Target, the Bacteroidota chaperone Skp: MKKLKTLLLIAVVTLGFNTIQAQSKVAHIDTQALIEAMPETKAMNAELEKLGKTYDDEIKAADAALKAKLQKYEQEFSAQTEEENKRRGAEVQLEEQKLYAAAQGAQQDLNKQRNEKLAPIVEKAQKAIKAVADAQGIQYVLDRSALIVAEGTDLLPAVKANLGIQ

Starting antibody Fv, heavy and light variable domains: VH: EVQLQQSGTVLARPGASVKMSCEASGYDVDMYDMHWLKKRPGQGLEWIGTIDPYNGETSYNQRFKGKAKLTAVTSTSTAYMELSSLTNEDSAVYYCTRGRNAEYSKWSLDYWGQGTTLTVSS VL: DIQMTQTTSSLSASLGDRVTISCRASQDIYDKLTWYQQKPDGTVKLLIYYSSLLQSGVPSRFSGSGSGTDYSLTISNLEQEDVANYFCQQYNSYSLTFGGGTKLEIK

The two are predicted to dock like this:
Amino acid sequence: MKKLKTLLLIAVVTLGFNTIQAQSKVAHIDTQALIEAMPETKAMNAELEKLGKTYDDEIKAADAALKAKLQKYEQEFSAQTEEENKRRGAEVQLEEQKLYAAAQGAQQDLNKQRNEKLAPIVEKAQKAIKAVADAQGIQYVLDRSALIVAEGTDLLPAVKANLGIQ
Amino acid sequence: EVQLQQSGTVLARPGASVKMSCEASGYDVDMYDMHWLKKRPGQGLEWIGTIDPYNGETSYNQRFKGKAKLTAVTSTSTAYMELSSLTNEDSAVYYCTRGRNAEYSKWSLDYWGQGTTLTVSS
Amino acid sequence: DIQMTQTTSSLSASLGDRVTISCRASQDIYDKLTWYQQKPDGTVKLLIYYSSLLQSGVPSRFSGSGSGTDYSLTISNLEQEDVANYFCQQYNSYSLTFGGGTKLEIK
């Protein structure tokens, strides 16, 4: 009699506990918002903006010099020999090619530096997300951008705290 | 002063040929290229071709090869365009324009004729 | 061929206004862009060459700007004589192409 009541009580408790522990935990985070808030991203953006302005100033100066030369050569055209006008044409063509190659190279350099500097920032963000997810027992973290509705657990405040961001 | 004076309005029948002129004054015609353009109502301008009157060399838009023939006579400072095998699609205003003979701006059209209207009707 | 697009076909403005007319190329044309004015009587005048260089004899209230594929003509202090059709043309390739034009009128 006593052993049967004890077995039934153990069975009920065991069934209750098993049903509670069966679910995986999922959270979301706005990864772009996290990266933009990191001081390393702000420093990268400032450095690239300064470099971009330096390129823009140099290209603008070279463009202005080329345009001044074009205007001068246009005004002098009928007073020059055919040979000199051909030489001037070749000179301008070479300077145009150099100017547009420099503009293209500047854009490629800015893109390359952004990608190189951003990679370790993204890695740091991913490690912080994993650390916070592990501490909260969360198995899957979805990017906010993939979600139509995001009313579940938002990790952004906790990950910002982990990184020391206000 | 640079002027380009084009020949007058032309009425033509389908299948005919017409030749229109552009007389240049105020500059040495050998020192500049002459371009020809087509303008139909409701359409954008189309470039037909270019002639270097110094050496007679021509360059044509592929769409007008066999349709247009450009010539020039330096002694009269006159460029000509002949259009052959006329159809209704050739009804347009045609412009001659001067291009600078410098590699850096040779395709900028700095002086324009008044236009020649061609009407092709059956 | 390089397609030149002027999305605004007509524009109304008041005397003294500053107006801007846009032109877009289907690919980079490396500032090899010319602006023309066609008056109501049909006469055509070159205003701007190499995207921003003012043709001799053109009033300084006309200016050009832009780079790459996007270019603009600006008319400051609009005058009655500026009533015209304004169109762009590229010369980066042998096959010259033209914008459809923007007709400017005074209110």

The site lay on a helical surface of Skp. Initially, the heavy CDR-H3 loop met target Leu70, Tyr73, Glu74, Phe77 and Val92, while the light chain faced Asp63, Lys67, Glu96 and Tyr100. Numbering runs sequentially along each chain. Binder residues are labelled heavy or light, and all others belong to the target. All structures and binding outcomes were computed rather than measured.

## Heavy 54 and light 32

For heavy Tyr54Glu/light Lys32Arg, the prediction was weaker binding than the starting design, which served as the reference. Light Lys32 had formed a salt bridge with Glu96, whereas heavy Tyr54 had no stable contact. The mutant could not be placed reliably, and since arginine preserves the positive charge, the contacts offered no clear explanation.

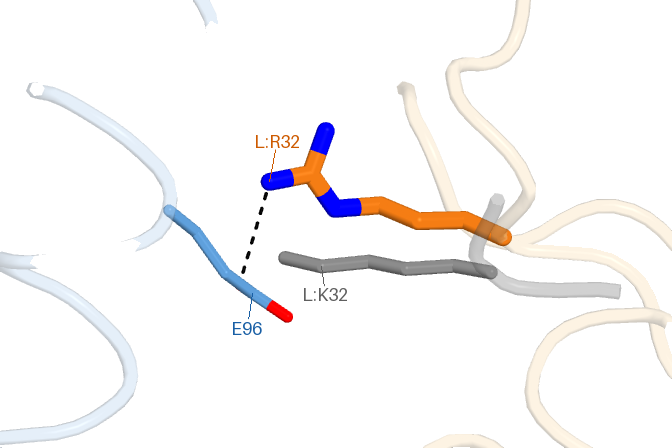
Light Lys32Arg beside Glu96, with the old side chain gray, the new one orange and target residues blue. Each close-up shows one of several predicted models, with close polar atoms joined by dashes; the text goes by what most predictions agree on, which may be fewer bonds.

## Light 32, 49 and 52

The light Lys32Leu/Tyr49Gly/Ser52Asp combination seemed to hurt predicted binding severely. Leucine could not keep the salt bridge to Glu96, glycine removed a framework ring that grazed Gln71 and Glu74, and aspartate replaced a hydrogen-bond partner of Lys67. No dependable complex emerged, and the lost charge pair was only one possible cause.

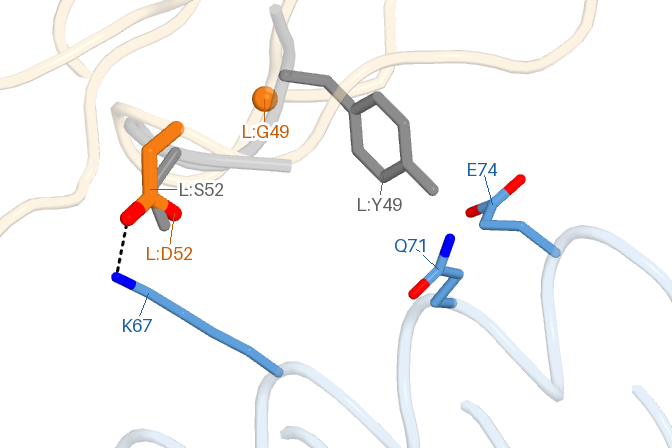
Light Ser52Asp and Tyr49Gly with Lys67, Gln71 and Glu74.

## Heavy 104 and light 32

With heavy Tyr104Leu/light Lys32Arg introduced, predicted affinity fell sharply. Heavy Tyr104, in CDR-H3, had rested against Leu70, Tyr73 and Val92. The smaller leucine may have supported this still unimproved interface less well, but the mutant's position was uncertain and the two effects were inseparable.

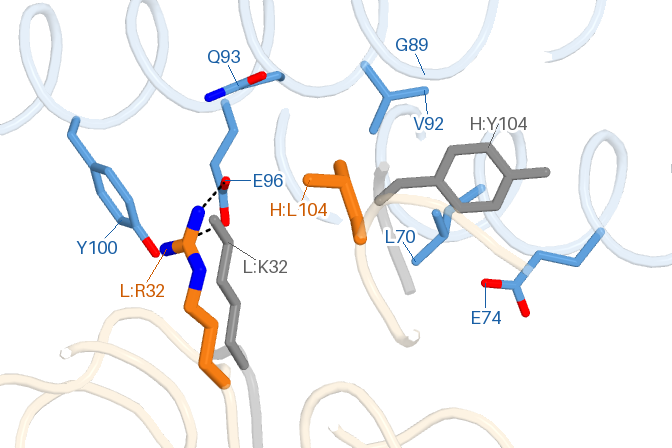
Heavy Tyr104Leu and light Lys32Arg amid target residues including Leu70, Val92 and Glu96.

## Heavy 103 and 104

Modelled binding by heavy Glu103Thr/Tyr104Leu trailed far behind the reference, again without a credible binding mode. Heavy Glu103 had only brushed Gly89. The recurrence of leucine suggested that this reference depended on the ring at heavy 104, although neither mutant isolated it.

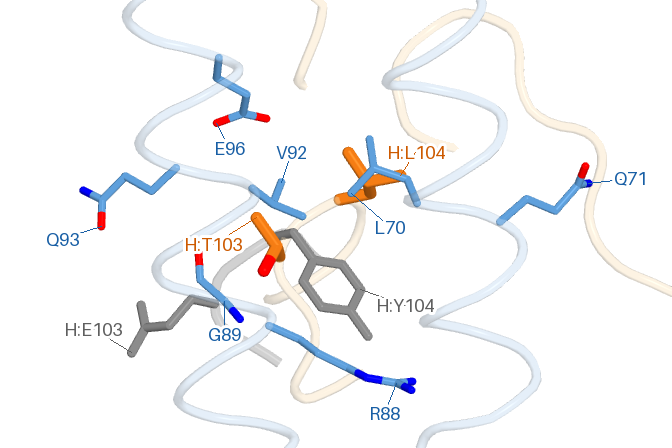
Heavy Glu103Thr/Tyr104Leu laid onto the earlier design's pose, near Leu70, Gly89 and Val92.

## Heavy 101 and 102

The forecast for heavy Asn101His/Ala102Pro was better binding, and this mutant became the reference. Both positions kept their contact with Phe77, while the histidine also packed against Glu74 and hydrogen-bonded to its backbone. Heavy Glu103 reached Phe77 and light Tyr49 bonded to Glu74, although heavy Tyr104 left Leu70. The histidine's broader surface and the proline's stiffening of CDR-H3 may both have contributed.

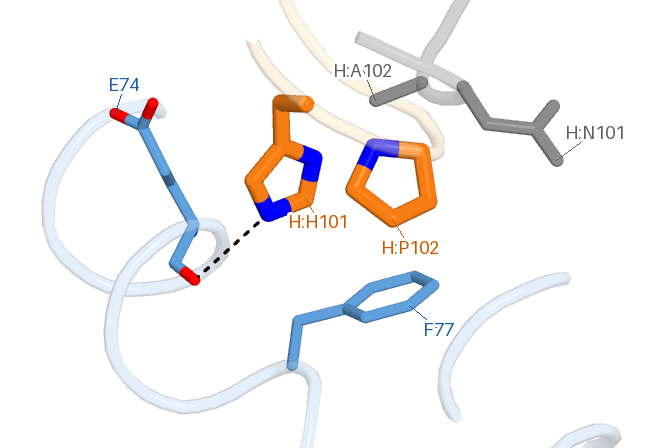
Heavy Asn101His/Ala102Pro with Glu74 and Phe77, the old binder laid onto the new pose.

## Heavy 100, light 32 and 53

Heavy Arg100Val/light Lys32Ser/Leu53Ser appeared very damaging to computed binding. The substitutions removed the positive partners of both Glu74 and Glu96, together with a leucine lying against Lys67 and Gln71. No trustworthy arrangement was found, plausibly because two salt bridges were sacrificed at once.

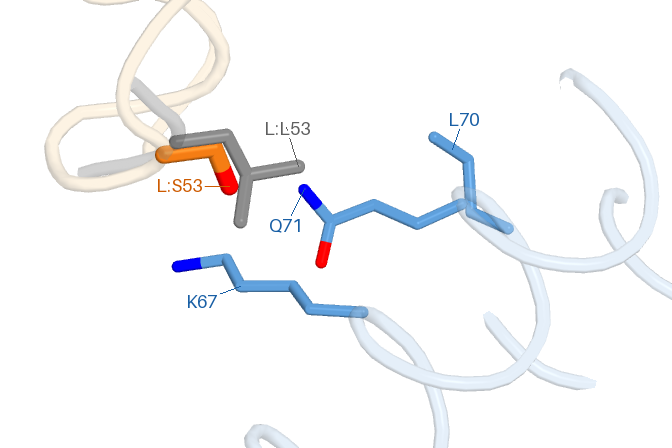
Light Leu53Ser laid onto the earlier design's pose, beside Lys67, Leu70 and Gln71.

## Light 31 and 53

After light Asp31Gln/Leu53Gln, predicted affinity held steady, and the reference was retained. Light Asp31 had paired with Lys67 while sitting near the like-charged Asp63. Its neutral replacement hydrogen-bonded to both and to Tyr100, so relief of repulsion may have offset the lost salt bridge. Light Gln53 kept contact with Lys67 but not Gln71.

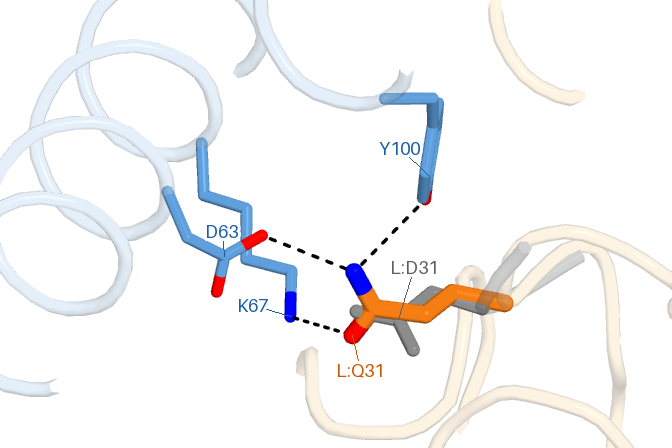
Light Asp31Gln with Asp63, Lys67 and Tyr100.

## Heavy 101 and light 31

Heavy His101Arg/light Asp31Trp fell short of the reference in predicted binding. The arginine still touched Phe77 but lost the histidine's contacts with Glu74. The tryptophan lay against Ile59, Asp63 and Leu99, giving up the salt bridge to Lys67, and heavy Tyr104 withdrew from Tyr73 and Glu74. The added hydrophobic surface apparently did not repay these losses.

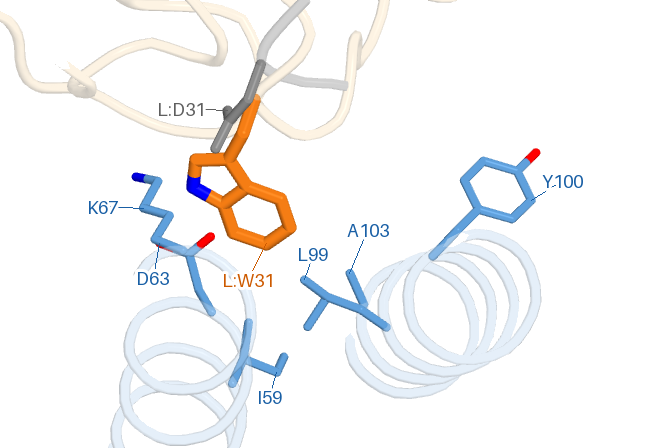
Light Asp31Trp among target residues including Ile59, Asp63, Lys67 and Leu99.

## Light 32 and 49

For light Lys32Arg/Tyr49Asn, much weaker binding was expected, and the complex could not be modelled with confidence. Light Tyr49 had hydrogen-bonded to Glu74, a distance that asparagine may have been too short to span. Arginine could in principle still pair with Glu96, but its own effect remained unresolved.

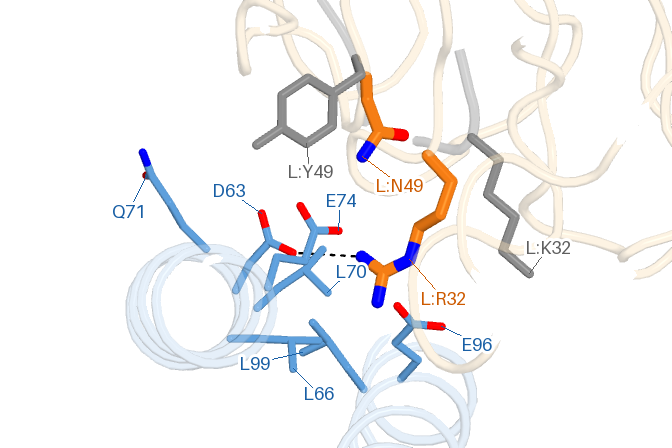
Light Lys32Arg/Tyr49Asn near Asp63, Glu74 and Glu96.

## Heavy 104 and light 52

Heavy Tyr104Phe/light Ser52Asn seemed to leave predicted binding unchanged, so neither substitution was kept. The phenylalanine retained Tyr73, Glu74 and Gly89 and exchanged Val92 for Leu70 and Arg88, while the asparagine preserved the hydrogen bond to Lys67. The tyrosine hydroxyl therefore appeared dispensable.

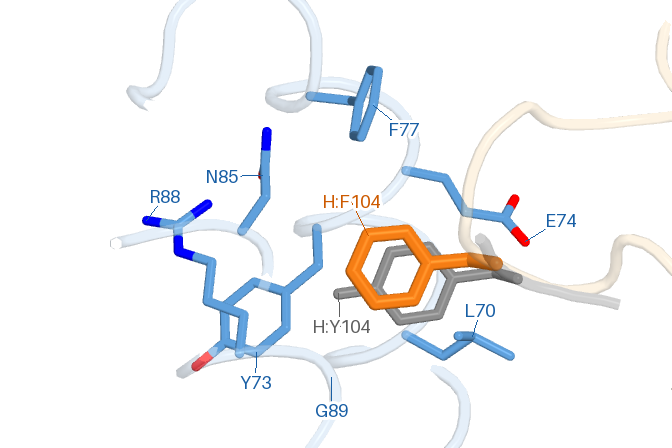
Heavy Tyr104Phe among target residues including Leu70, Tyr73, Glu74 and Arg88.

## Light 32 and 92

With light Lys32Arg/Asn92Phe, computed affinity rose, making this mutant the new reference. The arginine bridged both Asp63 and Glu96, where lysine had reached only Glu96. In CDR-L3, the phenylalanine packed against Tyr100, whereas asparagine had made no lasting contact. The binder shifted, costing light Tyr30 its hold on Tyr100 and heavy His101 its backbone hydrogen bond, and bringing light Asp28 near the like-charged Asp56. Because the same arginine had appeared in three weaker mutants, its value probably depended on context, perhaps on the new ring.

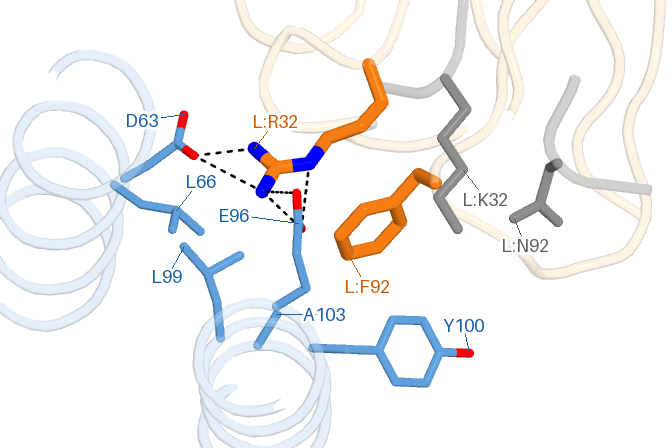
Light Lys32Arg/Asn92Phe with target residues including Asp63, Glu96 and Tyr100.

## Heavy 33 and 104

Predicted binding by heavy Asp33Leu/Tyr104Leu resembled that of the reference, which stayed in place. Heavy 33 made no persistent contact in either form, while heavy Leu104 kept Tyr73, Glu74 and Val92 but lost Leu70. Leucine had earlier accompanied large losses, so the improvements since then may have made the ring less necessary.

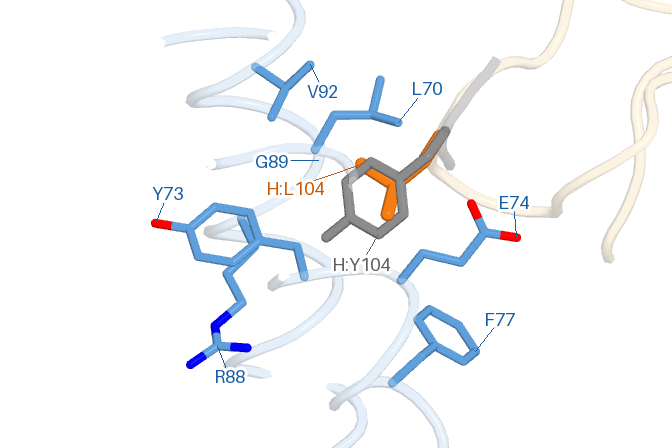
Heavy Tyr104Leu near Leu70, Tyr73, Glu74 and Val92.

## Light 32 and 49 revisited

The outlook for light Arg32Asn/Tyr49His was poorer binding. The short, neutral asparagine lost both salt bridges and merely skimmed Asp63. Light Tyr49 had only marginal contact with Glu74 in this reference, and histidine had none, so the missing charge was the likelier cause.

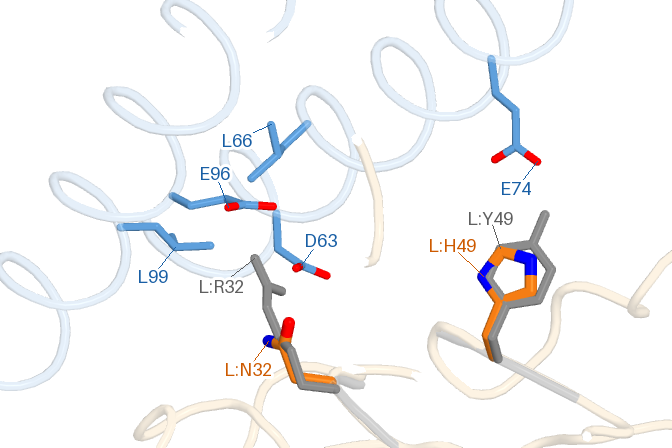
Light Arg32Asn/Tyr49His with Asp63, Glu74 and Glu96.

## Light 50, 52 and 53

Light Tyr50Phe/Ser52Ala/Leu53Asp appeared to help modelled binding and was adopted as the reference. The phenylalanine stayed against Lys67 and Leu70 but lacked the tyrosine's hydrogen bonds to Asp63 and Lys67, and the other two CDR-L2 positions disengaged. These local losses did not explain the gain. Heavy Glu103, however, newly reached Asn85 and Lys86, and heavy Tyr104 reached Phe77, suggesting that a looser CDR-L2 let CDR-H3 settle more closely.

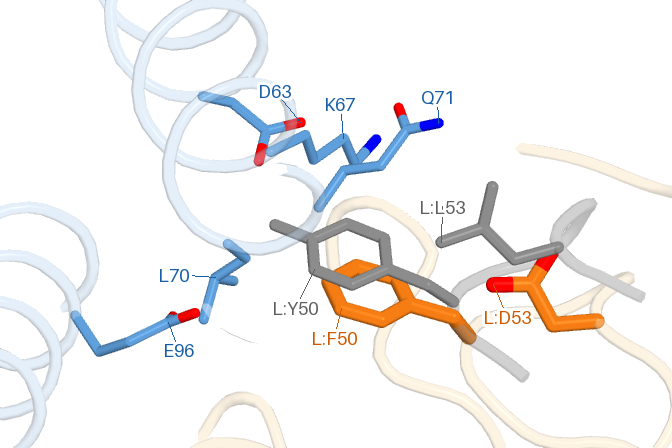
Light Tyr50Phe and Leu53Asp near Asp63, Lys67, Leu70 and Gln71.

## Light 28 and 92

With light Asp28Glu/Phe92Val, predicted affinity declined. The glutamate escaped the unfavorable proximity to Asp56, but valine touched only Tyr100, whereas phenylalanine had covered Leu99, Tyr100 and Ala103. Heavy Glu103 and Tyr104 also lost Asn85. Reduced hydrophobic coverage probably outweighed any electrostatic relief.

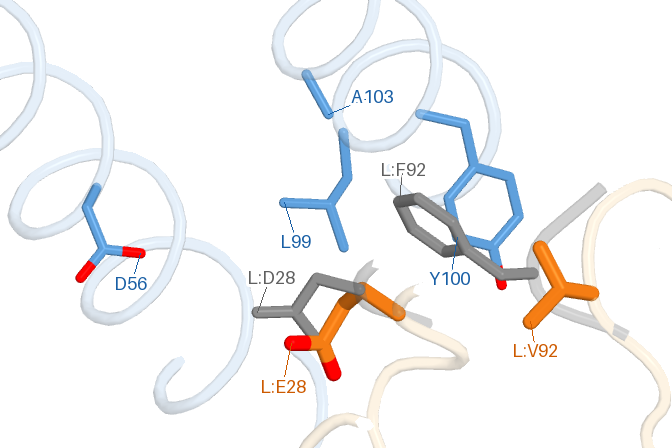
Light Asp28Glu/Phe92Val with Asp56, Leu99, Tyr100 and Ala103.

## The resulting design and the target's preferences

The best design carried heavy Asn101His/Ala102Pro and light Lys32Arg/Tyr50Phe/Ser52Ala/Leu53Asp/Asn92Phe. Its interface was modelled confidently, and it was predicted to bind far better than the starting design.

Final sequence: VH: EVQLQQSGTVLARPGASVKMSCEASGYDVDMYDMHWLKKRPGQGLEWIGTIDPYNGETSYNQRFKGKAKLTAVTSTSTAYMELSSLTNEDSAVYYCTRGRHPEYSKWSLDYWGQGTTLTVSS VL: DIQMTQTTSSLSASLGDRVTISCRASQDIYDRLTWYQQKPDGTVKLLIYFSADLQSGVPSRFSGSGSGTDYSLTISNLEQEDVANYFCQQYFSYSLTFGGGTKLEIK

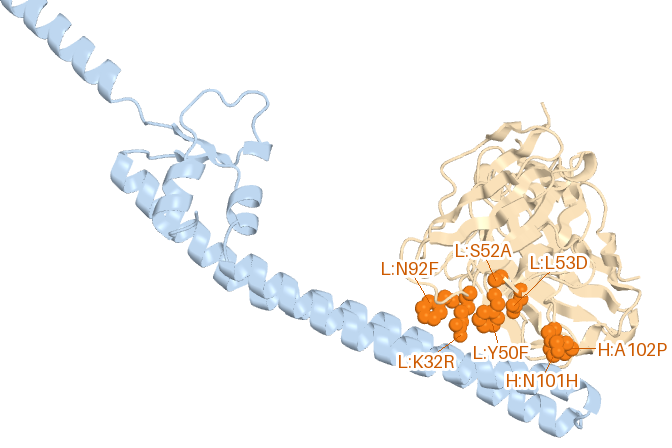
The final complex, with the target pale blue, the binder pale orange and side chains differing from the start as orange spheres.

The predictions favored positive side chains facing the target's acidic residues: arginine at heavy 100 for Glu74, and at light 32 for Asp63 and Glu96, the latter together with phenylalanine at light 92 covering Leu99, Tyr100 and Ala103. They also favored histidine and proline at heavy 101 and 102 against Phe77, glutamate at heavy 103 beside Lys86, and a ring at light 50 against Lys67 and Leu70. Heavy 104 suited tyrosine or phenylalanine, with leucine tolerated only in an improved background. Light 31 accepted aspartate or glutamine, and light 52 and 53 needed no direct contact.

The changes to avoid, although all were tested only in combination, were neutralizing heavy 100 or light 32, shrinking light 92, replacing light Tyr49, and pairing arginine at heavy 101 with tryptophan at light 31.